Nanobody swaps against the GrpE protein of Chloroflexota: questions and answers

R195 is the residue to notice first on this target. It is an arginine on a β-strand, long and positively charged, and it shares the modelled site with acids such as E176 and D164 and with the greasy side chains of I162 and L178. Alongside the strands lies a helix offering E108, R109, A112 and N113, and a loop adds V161. A binder here meets both charges and oily patches, so each swap can be judged by what it offers to each. The target is the protein GrpE from Chloroflexota; GrpE proteins help the chaperone DnaK release its nucleotide.

Every structure and every outcome below is a computed prediction, and no laboratory binding measurement enters anywhere.

Target sequence: MKGTIHRGENGVSEQDTIRSDAAEAAAAAEETAESPAPEAANGASETVSREHFEAVQAQAQQYMQGWQRERAEFANFKRRVERERTETYQHASADVIKQLLPIIDDFERAMANIPEELNDNPWVSGVSMIGKKFERLLEHFSVTAIDPTGQPFNAEKHEAVIMDESDTVESGHVIETLQRGYIVGDRVIRPALVRVAR

The binder is a nanobody, a single antibody domain that usually grips with three loops, CDR1, CDR2 and CDR3, held on a framework. Its residues are numbered sequentially along the chain shown, not by an antibody scheme.

Starting nanobody: QVQLQESGGGLVQPGGSLRLSCAASGSFDVILLRGWYRQAPGKQREQVATINSYGKKHYADSVKGRFTISRDNAKNTVYLQMNSLKPEDTAVYYCNAVVLDLDRNPINSWGQGTQVTVSS

This is the structural model for those sequences.
């Protein structure tokens, strides 16, 4: 009839048929589903039924599993936030660099078209050093140029503006780079503008 | 929005010279005057002489040593000096530019062409 785990009490043993851990007493432990039950509380038992013990143990296991799930979800959230923060910095840096590229292009074009009689001018040499500062700035942000002359056309990194016949460059290869592209890691900030052999 | 106007074509005797000009006008952020192409009757358009935005020049093998490309950025003009002209040089010569609009979108632009005829 009774099959429970007891905390023995000499001379007082009222069976806990499935009582909670707290259902026992020198006076009998009794009312159970009685919460706001209006009546007086019963005595407590020093024993609990196997069924009550297993129910509490199952609930503890459920709480542990819930806690483990929440911990895993929080760890995943933290990884995602750190990834997003890193990506945000990279995107912001790339956006700033993208706005600077037209200025860098204009400077390079100006320096490439200096009249030949000025090539040895010390002032021109001094100004040309600004180009090296732009190169160092791009290097600082891990930005590299895309200058694919002679290479196969790549639609991910190149934009073909003109397709021409060529007797010296293989079909599908870049004949010349009209404007350099720029890339950081796998992110193409701006594709190279190219002329491609047909 | 960009207009390319070629000039300097005409009729010339073999061994003669002509100087082509192409002036760009209109509204743009940047214009990359690339140079000159030609199309003879019954042939496809071919590159003659180009100059990229970094000043590097390229010539078709058939015109090397005879033709010289130059560019005046202050006037937005590209020139083709054609010396030692041959009947094979008879074609319509086209100016080409890549225009970058205010949003940096590339637009490939062509002039209407100028006729060069080399015959006795």
């Amino acid at each position: 009839m009774k099959g429970t785990i007891h905390r023995g009490e000499n001379g007082v043993s009222e069976q806990d048929t499935i009582r909670s851990d707290a259902a026992e007493a020198a006076a009998a432990a009794e009312e159970t589903a009685e919460s706001p039950a209006p009546e007086a509380a019963n005595g407590a038992s020093e024993t609990v039924s196997r069924e009550h013990f297993e129910a509490v143990q199952a609930q503890a296991q459920q709480y542990m599993q819930g806690w483990q799930r929440e911990r895993a979800e929080f760890a995943n959230f933290k990884r995602r936030v750190e990834r997003e923060r890193t990506e945000t910095y990279q995107h912001a840096s790339a956006d700033v660099i993208k706005q600077l590229l037209p200025i860098i292009d204009d400077f390079e074009r100006a320096m490439a078209n200096i009249p030949e009689e000025l090539n040895d001018n010390p002032w021109v040499s001094g100004v040309s050093m600004i180009g090296k500062k732009f190169e160092r700035l791009l290097e600082h942000f891990s930005v590299t140029a895309i200058d694919p002359t002679g290479q196969p056309f790549n639609a991910e990194k190149h934009e073909a503006v003109i397709m021409d016949e060529s007797d010296t460059v293989e079909s599908g290869h870049v004949i010349e780079t009209l404007q350099r592209g720029y890339i950081v890691g796998d992110r193409v900030i701006r594709p190279a503008l190219v002329r491609v052999a047909r | 929005q960009v207009q390319l106007q070629e000039s300097g074509g005409g009729l010339v005797q073999p061994g003669g010279s002509l100087r082509l000009s192409c002036a760009a006008s209109g509204s743009f952020d940047v214009i990359l005057l690339r140079g000159w192409y030609r199309q003879a009757p019954g042939k496809q358009r071919e590159q003659v002489a180009t100059i990229n935005s970094y000043g590097k020049k390229h010539y078709a093998d058939s015109v090397k040593g005879r033709f010289t490309i130059s560019r005046d950025n202050a006037k937005n003009t590209v020139y083709l000096q054609m010396n030692s002209l041959k009947p094979e040089d008879t074609a319509v010569y086209y100016c080409n530019a890549v225009v970058l609009d205010l949003d940096r979108n590339p637009i490939n632009s062509w002039g209407q062409g100028t006729q060069v005829t080399v015959s006795s």

Each design below is compared with the baseline, meaning the best design so far. The starting nanobody is the first baseline.

The first design carries two swaps, H58D in CDR2 and D103E in CDR3. In the baseline, H58 only grazes the target's R195, and D103 has no lasting contact with the target. Does adding an acid at 58 and lengthening the one at 103 help?

Result: This design is predicted to bind better, and it becomes the baseline. Neither new side chain settles onto the target, though the binder's L32 now rests on R109 and its Y54 hydrogen-bonds to R180. A negative charge near R195 is plausibly welcome, but no direct contact confirms it, and the two swaps are not separated.

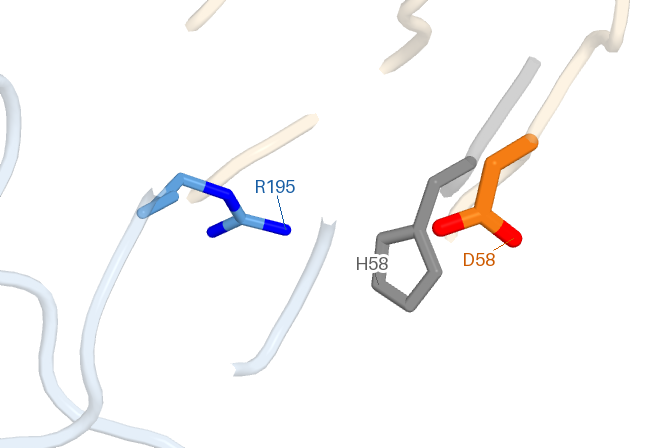
Close-up of H58D with the target's R195; here and in later close-ups the old side chain is gray, the new one orange and the target's residues blue. These views use one predicted model apiece and draw its polar contacts as dashes; the discussion ignores those that don't recur across predictions.

Next come L32Q in CDR1 and N108I in CDR3. The baseline's L32 lies against the target's R109, while N108 sits against I162. What happens when the greasy residue turns polar and the polar one turns greasy?

Result: Predicted binding is greatly reduced, and the baseline stays. The model gives no trustworthy placement for this design, so its new contacts cannot be read. The contacts therefore do not explain the drop, and either swap could be responsible.

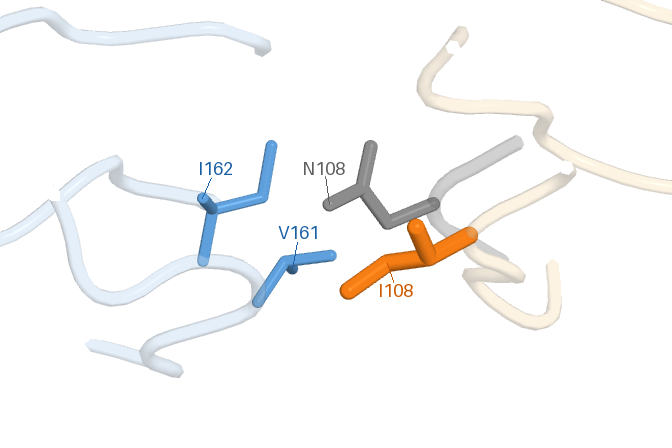
Close-up of N108I with the target's V161 and I162.

Two CDR3 swaps follow, L100Y and P106E. L100 makes only slight contact with the target's Q179 and L193, whereas P106 nestles against E159, V161 and L193. Can this loop take a larger aromatic ring and a new acid?

Result: The design underperforms the baseline in silico by a wide margin, and the baseline is kept. Again no reliable placement emerges. One likely reason is that E106 would bring a negative charge toward E159 and the oily V161 and L193, but L100Y was changed too and may share the blame.

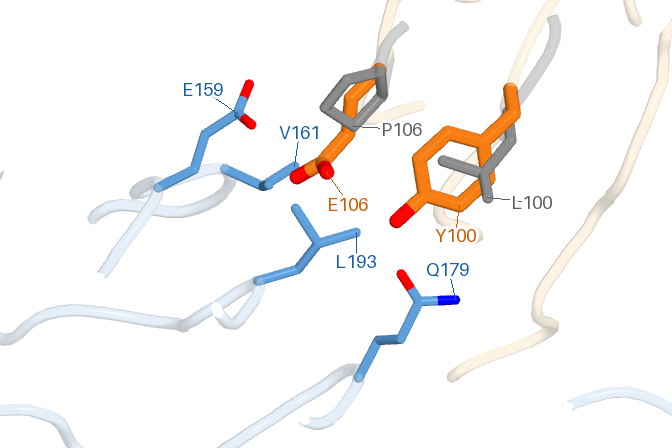
Close-up of P106E and L100Y, with the variant laid onto the earlier design's pose, and the target's E159, V161, Q179 and L193.

The next design changes CDR1 twice, with V30R and L32Y. V30 lightly touches the target's D106 and R109, and L32 packs against R109. Do a positive charge and an aromatic ring improve this loop's grip?

Result: It is predicted to bind worse, so the baseline does not change. The new residues do find partners: R30 forms a salt bridge with D106, and Y32 stacks against Q179 and hydrogen-bonds to it. V98 also reaches L178. Yet Y37 loses its hydrogen bond to D164, Q47 loses its own to R195, and R104 leaves P102. The local gains probably fail to repay those losses.

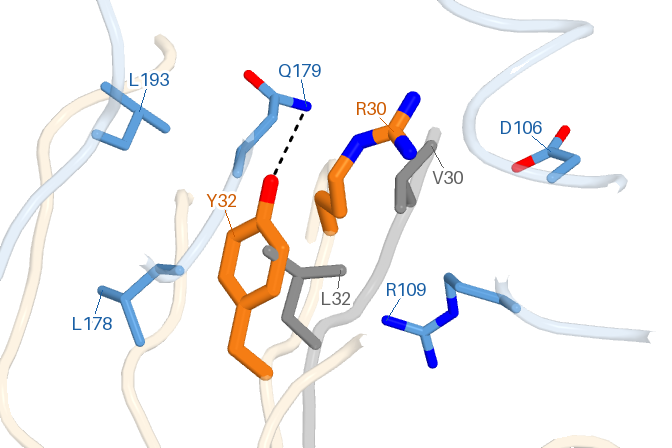
Close-up of L32Y and V30R with the target's D106, R109, L178, Q179 and L193.

L32I in CDR1 is now paired with Y54F in CDR2. L32 lies on the target's R109; Y54 packs against E108 and R180 and hydrogen-bonds to both the side chain and the backbone of R180. How much does the tyrosine's hydroxyl matter?

Result: Predicted binding is essentially unchanged, and the baseline stays. I32 moves to L178, F54 just brushes E108 and A112, and Q47 drops its hydrogen bond to R195. Phenylalanine lacks the hydroxyl but keeps the ring, which may be why the lost hydrogen bonds cost so little, though L32I could be masking an effect.

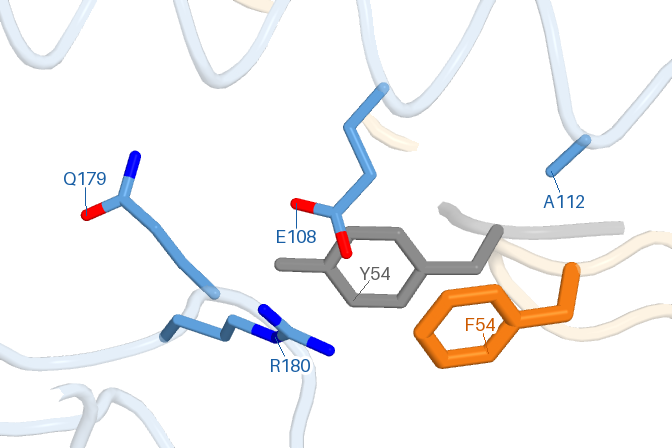
Close-up of Y54F with the target's E108, A112, Q179 and R180.

What if the ring goes as well? This design has a single swap, Y54T, at the same CDR2 position, where the baseline tyrosine packs on E108 and R180 and hydrogen-bonds to R180.

Result: Predicted binding is far worse, and this time one swap accounts for it. The baseline remains. No dependable placement is available, so new contacts cannot be described. Threonine is much smaller and has no ring, so lost packing surface is the likely cause, at least in this baseline.

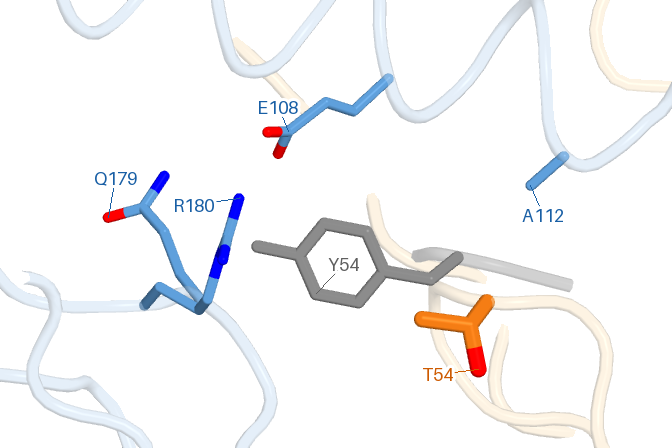
Close-up of Y54T with the target's E108, A112, Q179 and R180.

The next design swaps V98T in CDR3. V98 packs against the target's V161 and I162, both greasy. Does a side chain of similar size but with a hydroxyl fit there?

Result: The design outperforms the baseline in silico by a large margin and replaces it. T98 keeps V161 but loses I162, and the whole binder shifts. V30 now packs on R109, L33 on L178, and T50 hydrogen-bonds to R195. In exchange, L32 leaves R109, and R34 gives up both I162 and its salt bridge with E176. The gain may come from the new arrangement more than from the threonine itself, whose own contact shrinks.

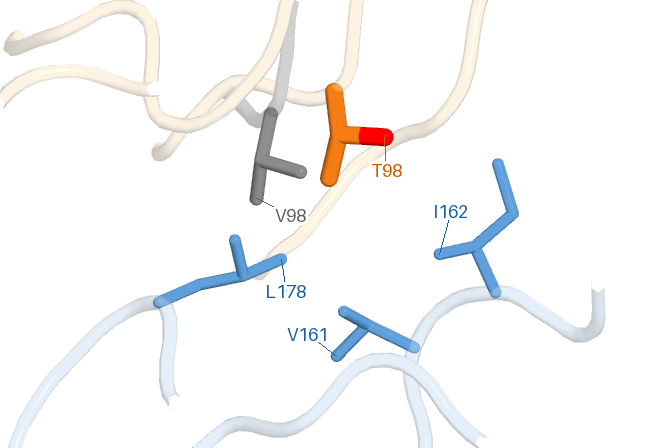
Close-up of V98T with the target's V161, I162 and L178.

R34M in CDR1 and K57T in CDR2 come next. In the shifted baseline, neither R34 nor K57 has a steady contact with the target. Can swaps away from the contact surface matter?

Result: This design is predicted to bind better, and it is the new baseline. M34 and T57 also make no steady contact. The contacts do not explain the gain, and the two swaps cannot be told apart.

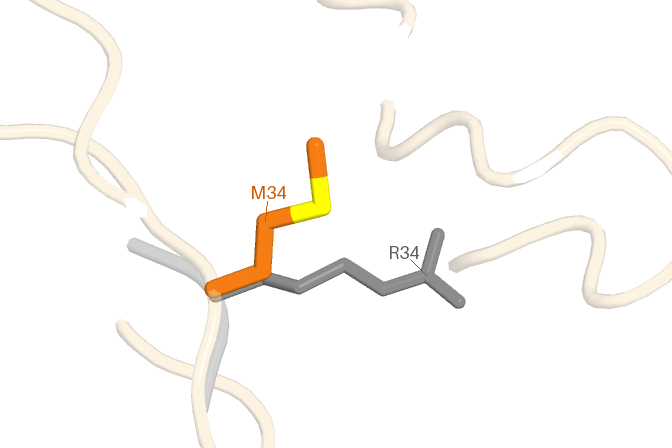
Close-up of R34M, with no target residue close enough to be drawn.

Now T98V returns valine to CDR3, together with N105R in the same loop. T98 packs on the target's V161, and N105 touches nothing steadily. Does the baseline still depend on the threonine?

Result: Predicted binding is about the same, and the baseline is kept. V98 packs on both V161 and I162, R105 stays free of the target, and T50 loses its hydrogen bond to R195. The extra greasy contact may roughly balance that lost bond.

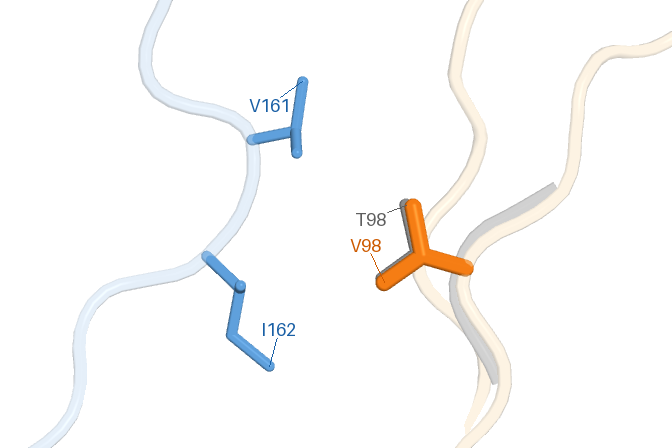
Close-up of T98V with the target's V161 and I162.

Could one of those swaps have hidden the other? Here T98V is made alone, again replacing a threonine that packs on V161.

Result: In silico, this design neither gains nor loses noticeably, so the baseline holds. V98 again covers V161 and I162, and T50 again lets go of R195. Either residue seems to suit this greasy spot once the binder sits in its shifted position.

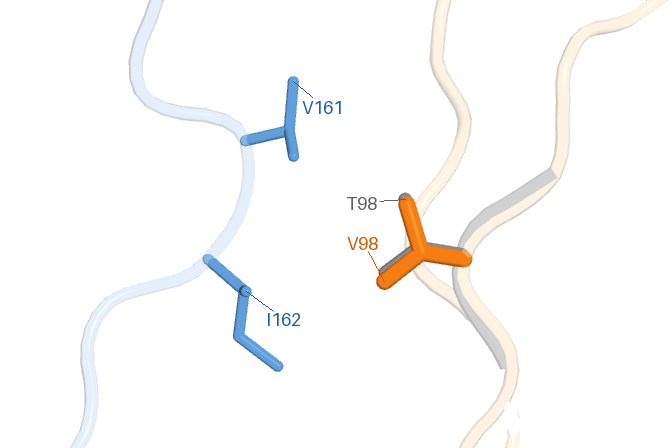
Close-up of T98V, made alone, with the target's V161 and I162.

The partner swap, N105R, is then made alone in CDR3. N105 has no steady target contact. Does a long positive side chain find one?

Result: No clear change in predicted binding appears, and the baseline stays. R105 finds no steady partner either, which fits a position that probably lies outside the working surface.

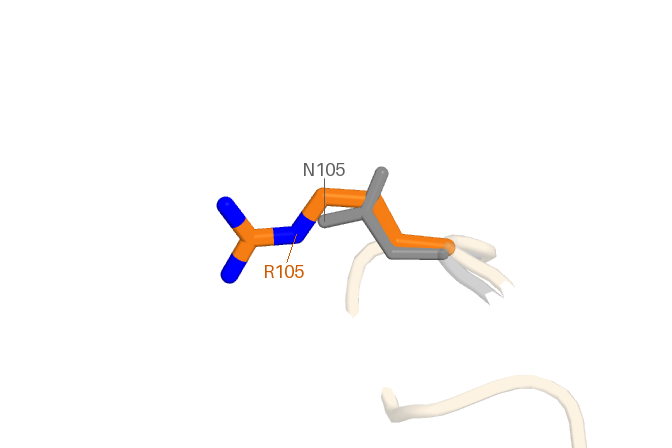
Close-up of N105R, with no target residue close enough to be drawn.

Two larger side chains come next, V30W in CDR1 and N52K in CDR2. V30 packs on the target's R109, and N52 hydrogen-bonds to E176. Would a broad ring and a positive charge do more?

Result: Predicted binding is much worse, and the baseline is retained. W30 still packs on R109, while K52 lies along E176 and hydrogen-bonds to the backbone of T177. Y37 gains I162, and R104 forms a salt bridge with D106. However, S53 loses both its packing on R109 and its backbone hydrogen bond to N113, and Y54 leaves E108. The added bulk may disturb these neighbors, but which swap does so is unknown.

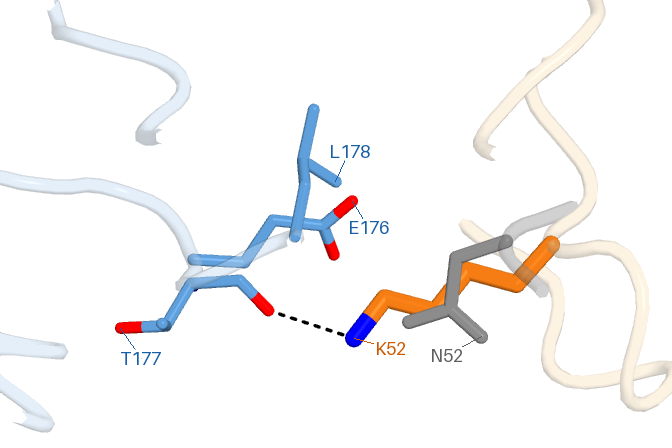
Close-up of N52K with the target's E176, T177 and L178.

R104G strips a CDR3 residue of its side chain. R104 packs on the target's P102. Is that contact worth much?

Result: The design is predicted to bind about as well as the baseline, which stays in place. G104 has no steady contact, so the arginine's packing on P102 probably contributes little overall.

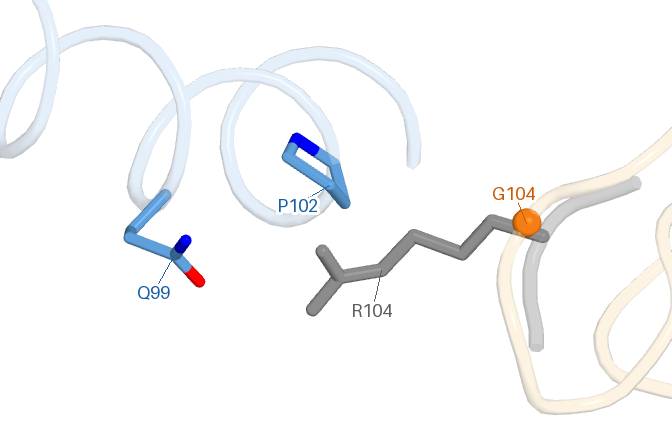
Close-up of R104G with the target's Q99 and P102.

L33I in CDR1 is joined by Y54S in CDR2. L33 packs on the target's L178, and Y54 covers E108, R109 and A112. Can the baseline now do without the tyrosine ring?

Result: Predicted binding is nearly unchanged, and the baseline remains. I33 packs on I162 as well as L178, while S54 only skims A112 and N113. Q47 gains packing on D164, and T50 loses its hydrogen bond to R195. The extra greasy contact from I33 may offset the lost ring, but no design here tests Y54S alone.

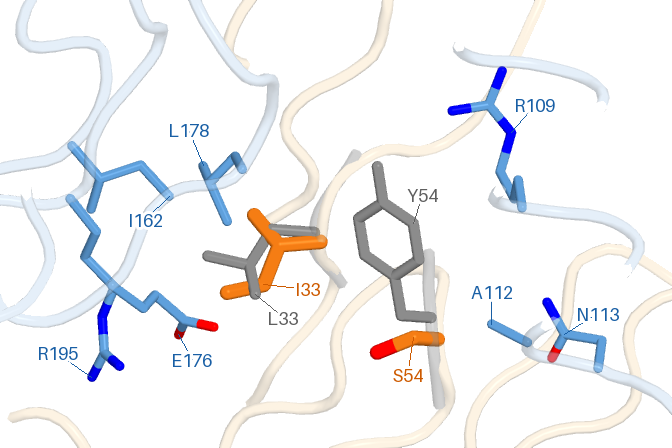
Close-up of L33I and Y54S with the target's R109, A112, N113, I162, E176, L178 and R195.

D58H reverses an earlier CDR2 swap. In the shifted baseline, D58 forms a salt bridge with the target's R195. Is that bridge essential?

Result: Predicted binding holds roughly steady, so the baseline is not replaced. H58 packs on E176 instead, and both L33 and T50 now pack on R195. These contacts may make up for the lost salt bridge.

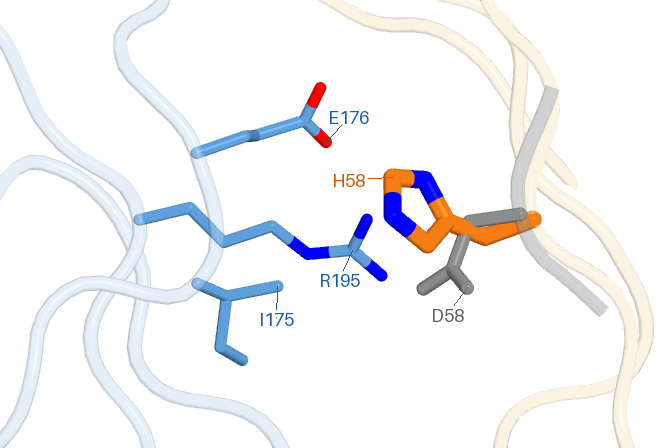
Close-up of D58H with the target's I175, E176 and R195.

T50D offers R195 another acid from CDR2. The baseline's T50 already hydrogen-bonds to R195. Is a full charge better?

Result: The model predicts no meaningful difference, and the baseline stays. D50 does form a salt bridge with R195, but it also sits near the like-charged E176, and D61 loses its packing on D167. Attraction to one residue is probably offset by repulsion from the other.

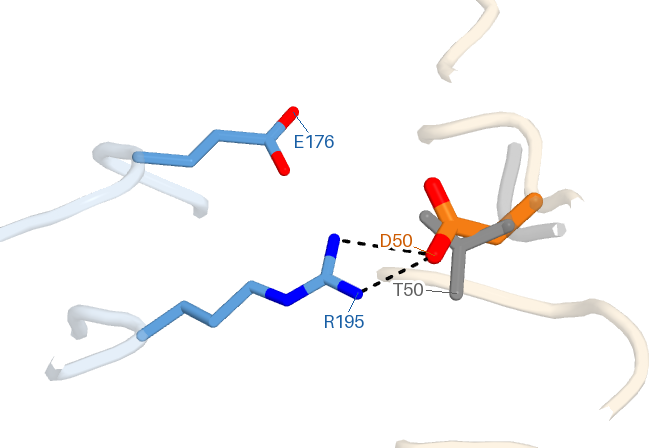
Close-up of T50D with the target's E176 and R195.

R104Y puts an aromatic ring in CDR3 where the arginine packs on the target's P102. Does it gain more there?

Result: Predicted binding is again about level, with the baseline kept. Y104 still packs on P102 and adds hydrogen bonds to D105 and Q179. Since losing the side chain altogether also changes little, this edge of the interface probably carries little weight.

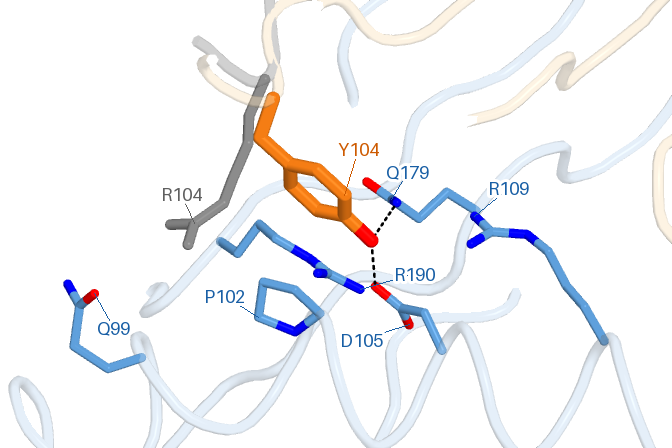
Close-up of R104Y with the target's Q99, P102, D105, R109, Q179 and R190.

N108D gives CDR3 a negative charge where N108 lightly touches the target's V161 and I162. Does the charge hurt beside greasy neighbors?

Result: There is little to separate this design from the baseline in silico, and the baseline stands. D108 has no steady contact. L33 gains packing on I162 and R195, and T98 moves from V161 to I162. Those shifts may compensate for a contact that was slight to begin with.

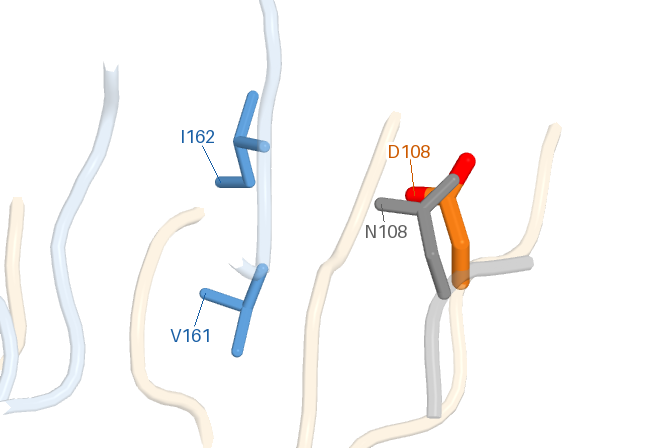
Close-up of N108D with the target's V161 and I162.

The overall best is therefore the design with H58D, D103E, V98T, R34M and K57T. It is predicted to bind far better than the starting nanobody, and its modelled interface is a confident one.

Final nanobody: QVQLQESGGGLVQPGGSLRLSCAASGSFDVILLMGWYRQAPGKQREQVATINSYGKTDYADSVKGRFTISRDNAKNTVYLQMNSLKPEDTAVYYCNATVLDLERNPINSWGQGTQVTVSS

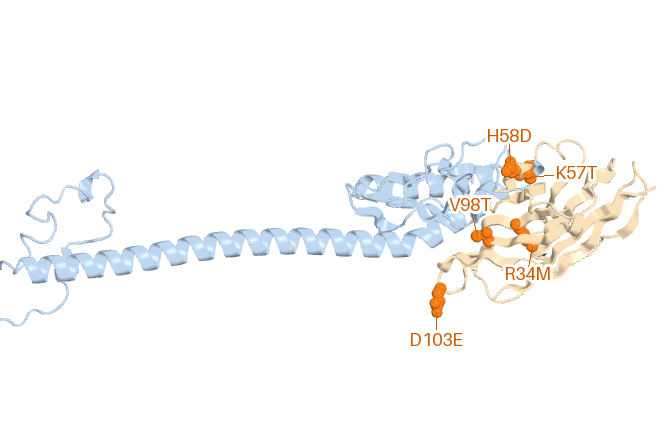
The whole final complex, with the target pale blue, the binder pale orange and the side chains that differ from the start shown as orange spheres.

What does this target want from a binder? Around R195, the predictions favor polar or acidic partners: in the final model Q47 and T50 hydrogen-bond to it and D58 forms a salt bridge. No single one looks indispensable, since histidine at 58 and aspartate at 50 are both tolerated. Y37 meets D164 and N52 meets E176 through hydrogen bonds, and S53 holds R109 and N113 on the helix.

The oily patches favor modest greasy or compact side chains. L33 covers L178, and isoleucine appears workable there. P106 and residue 98 cover V161, where threonine and valine perform alike in the final arrangement. At 54, an aromatic ring is the safer choice: threonine alone is very costly in an early baseline, though serine is tolerated later alongside L33I. Positions 104 and 105 leave room for variation.

The predictions advise caution with an acid at 106, with bulk at 30 combined with lysine at 52, and with polar replacements at 32, although each of these was tested only alongside another swap. The broader lesson is that a new contact is not automatically a gain: several designs add one and are still predicted to bind no better, or worse, as contacts elsewhere are lost.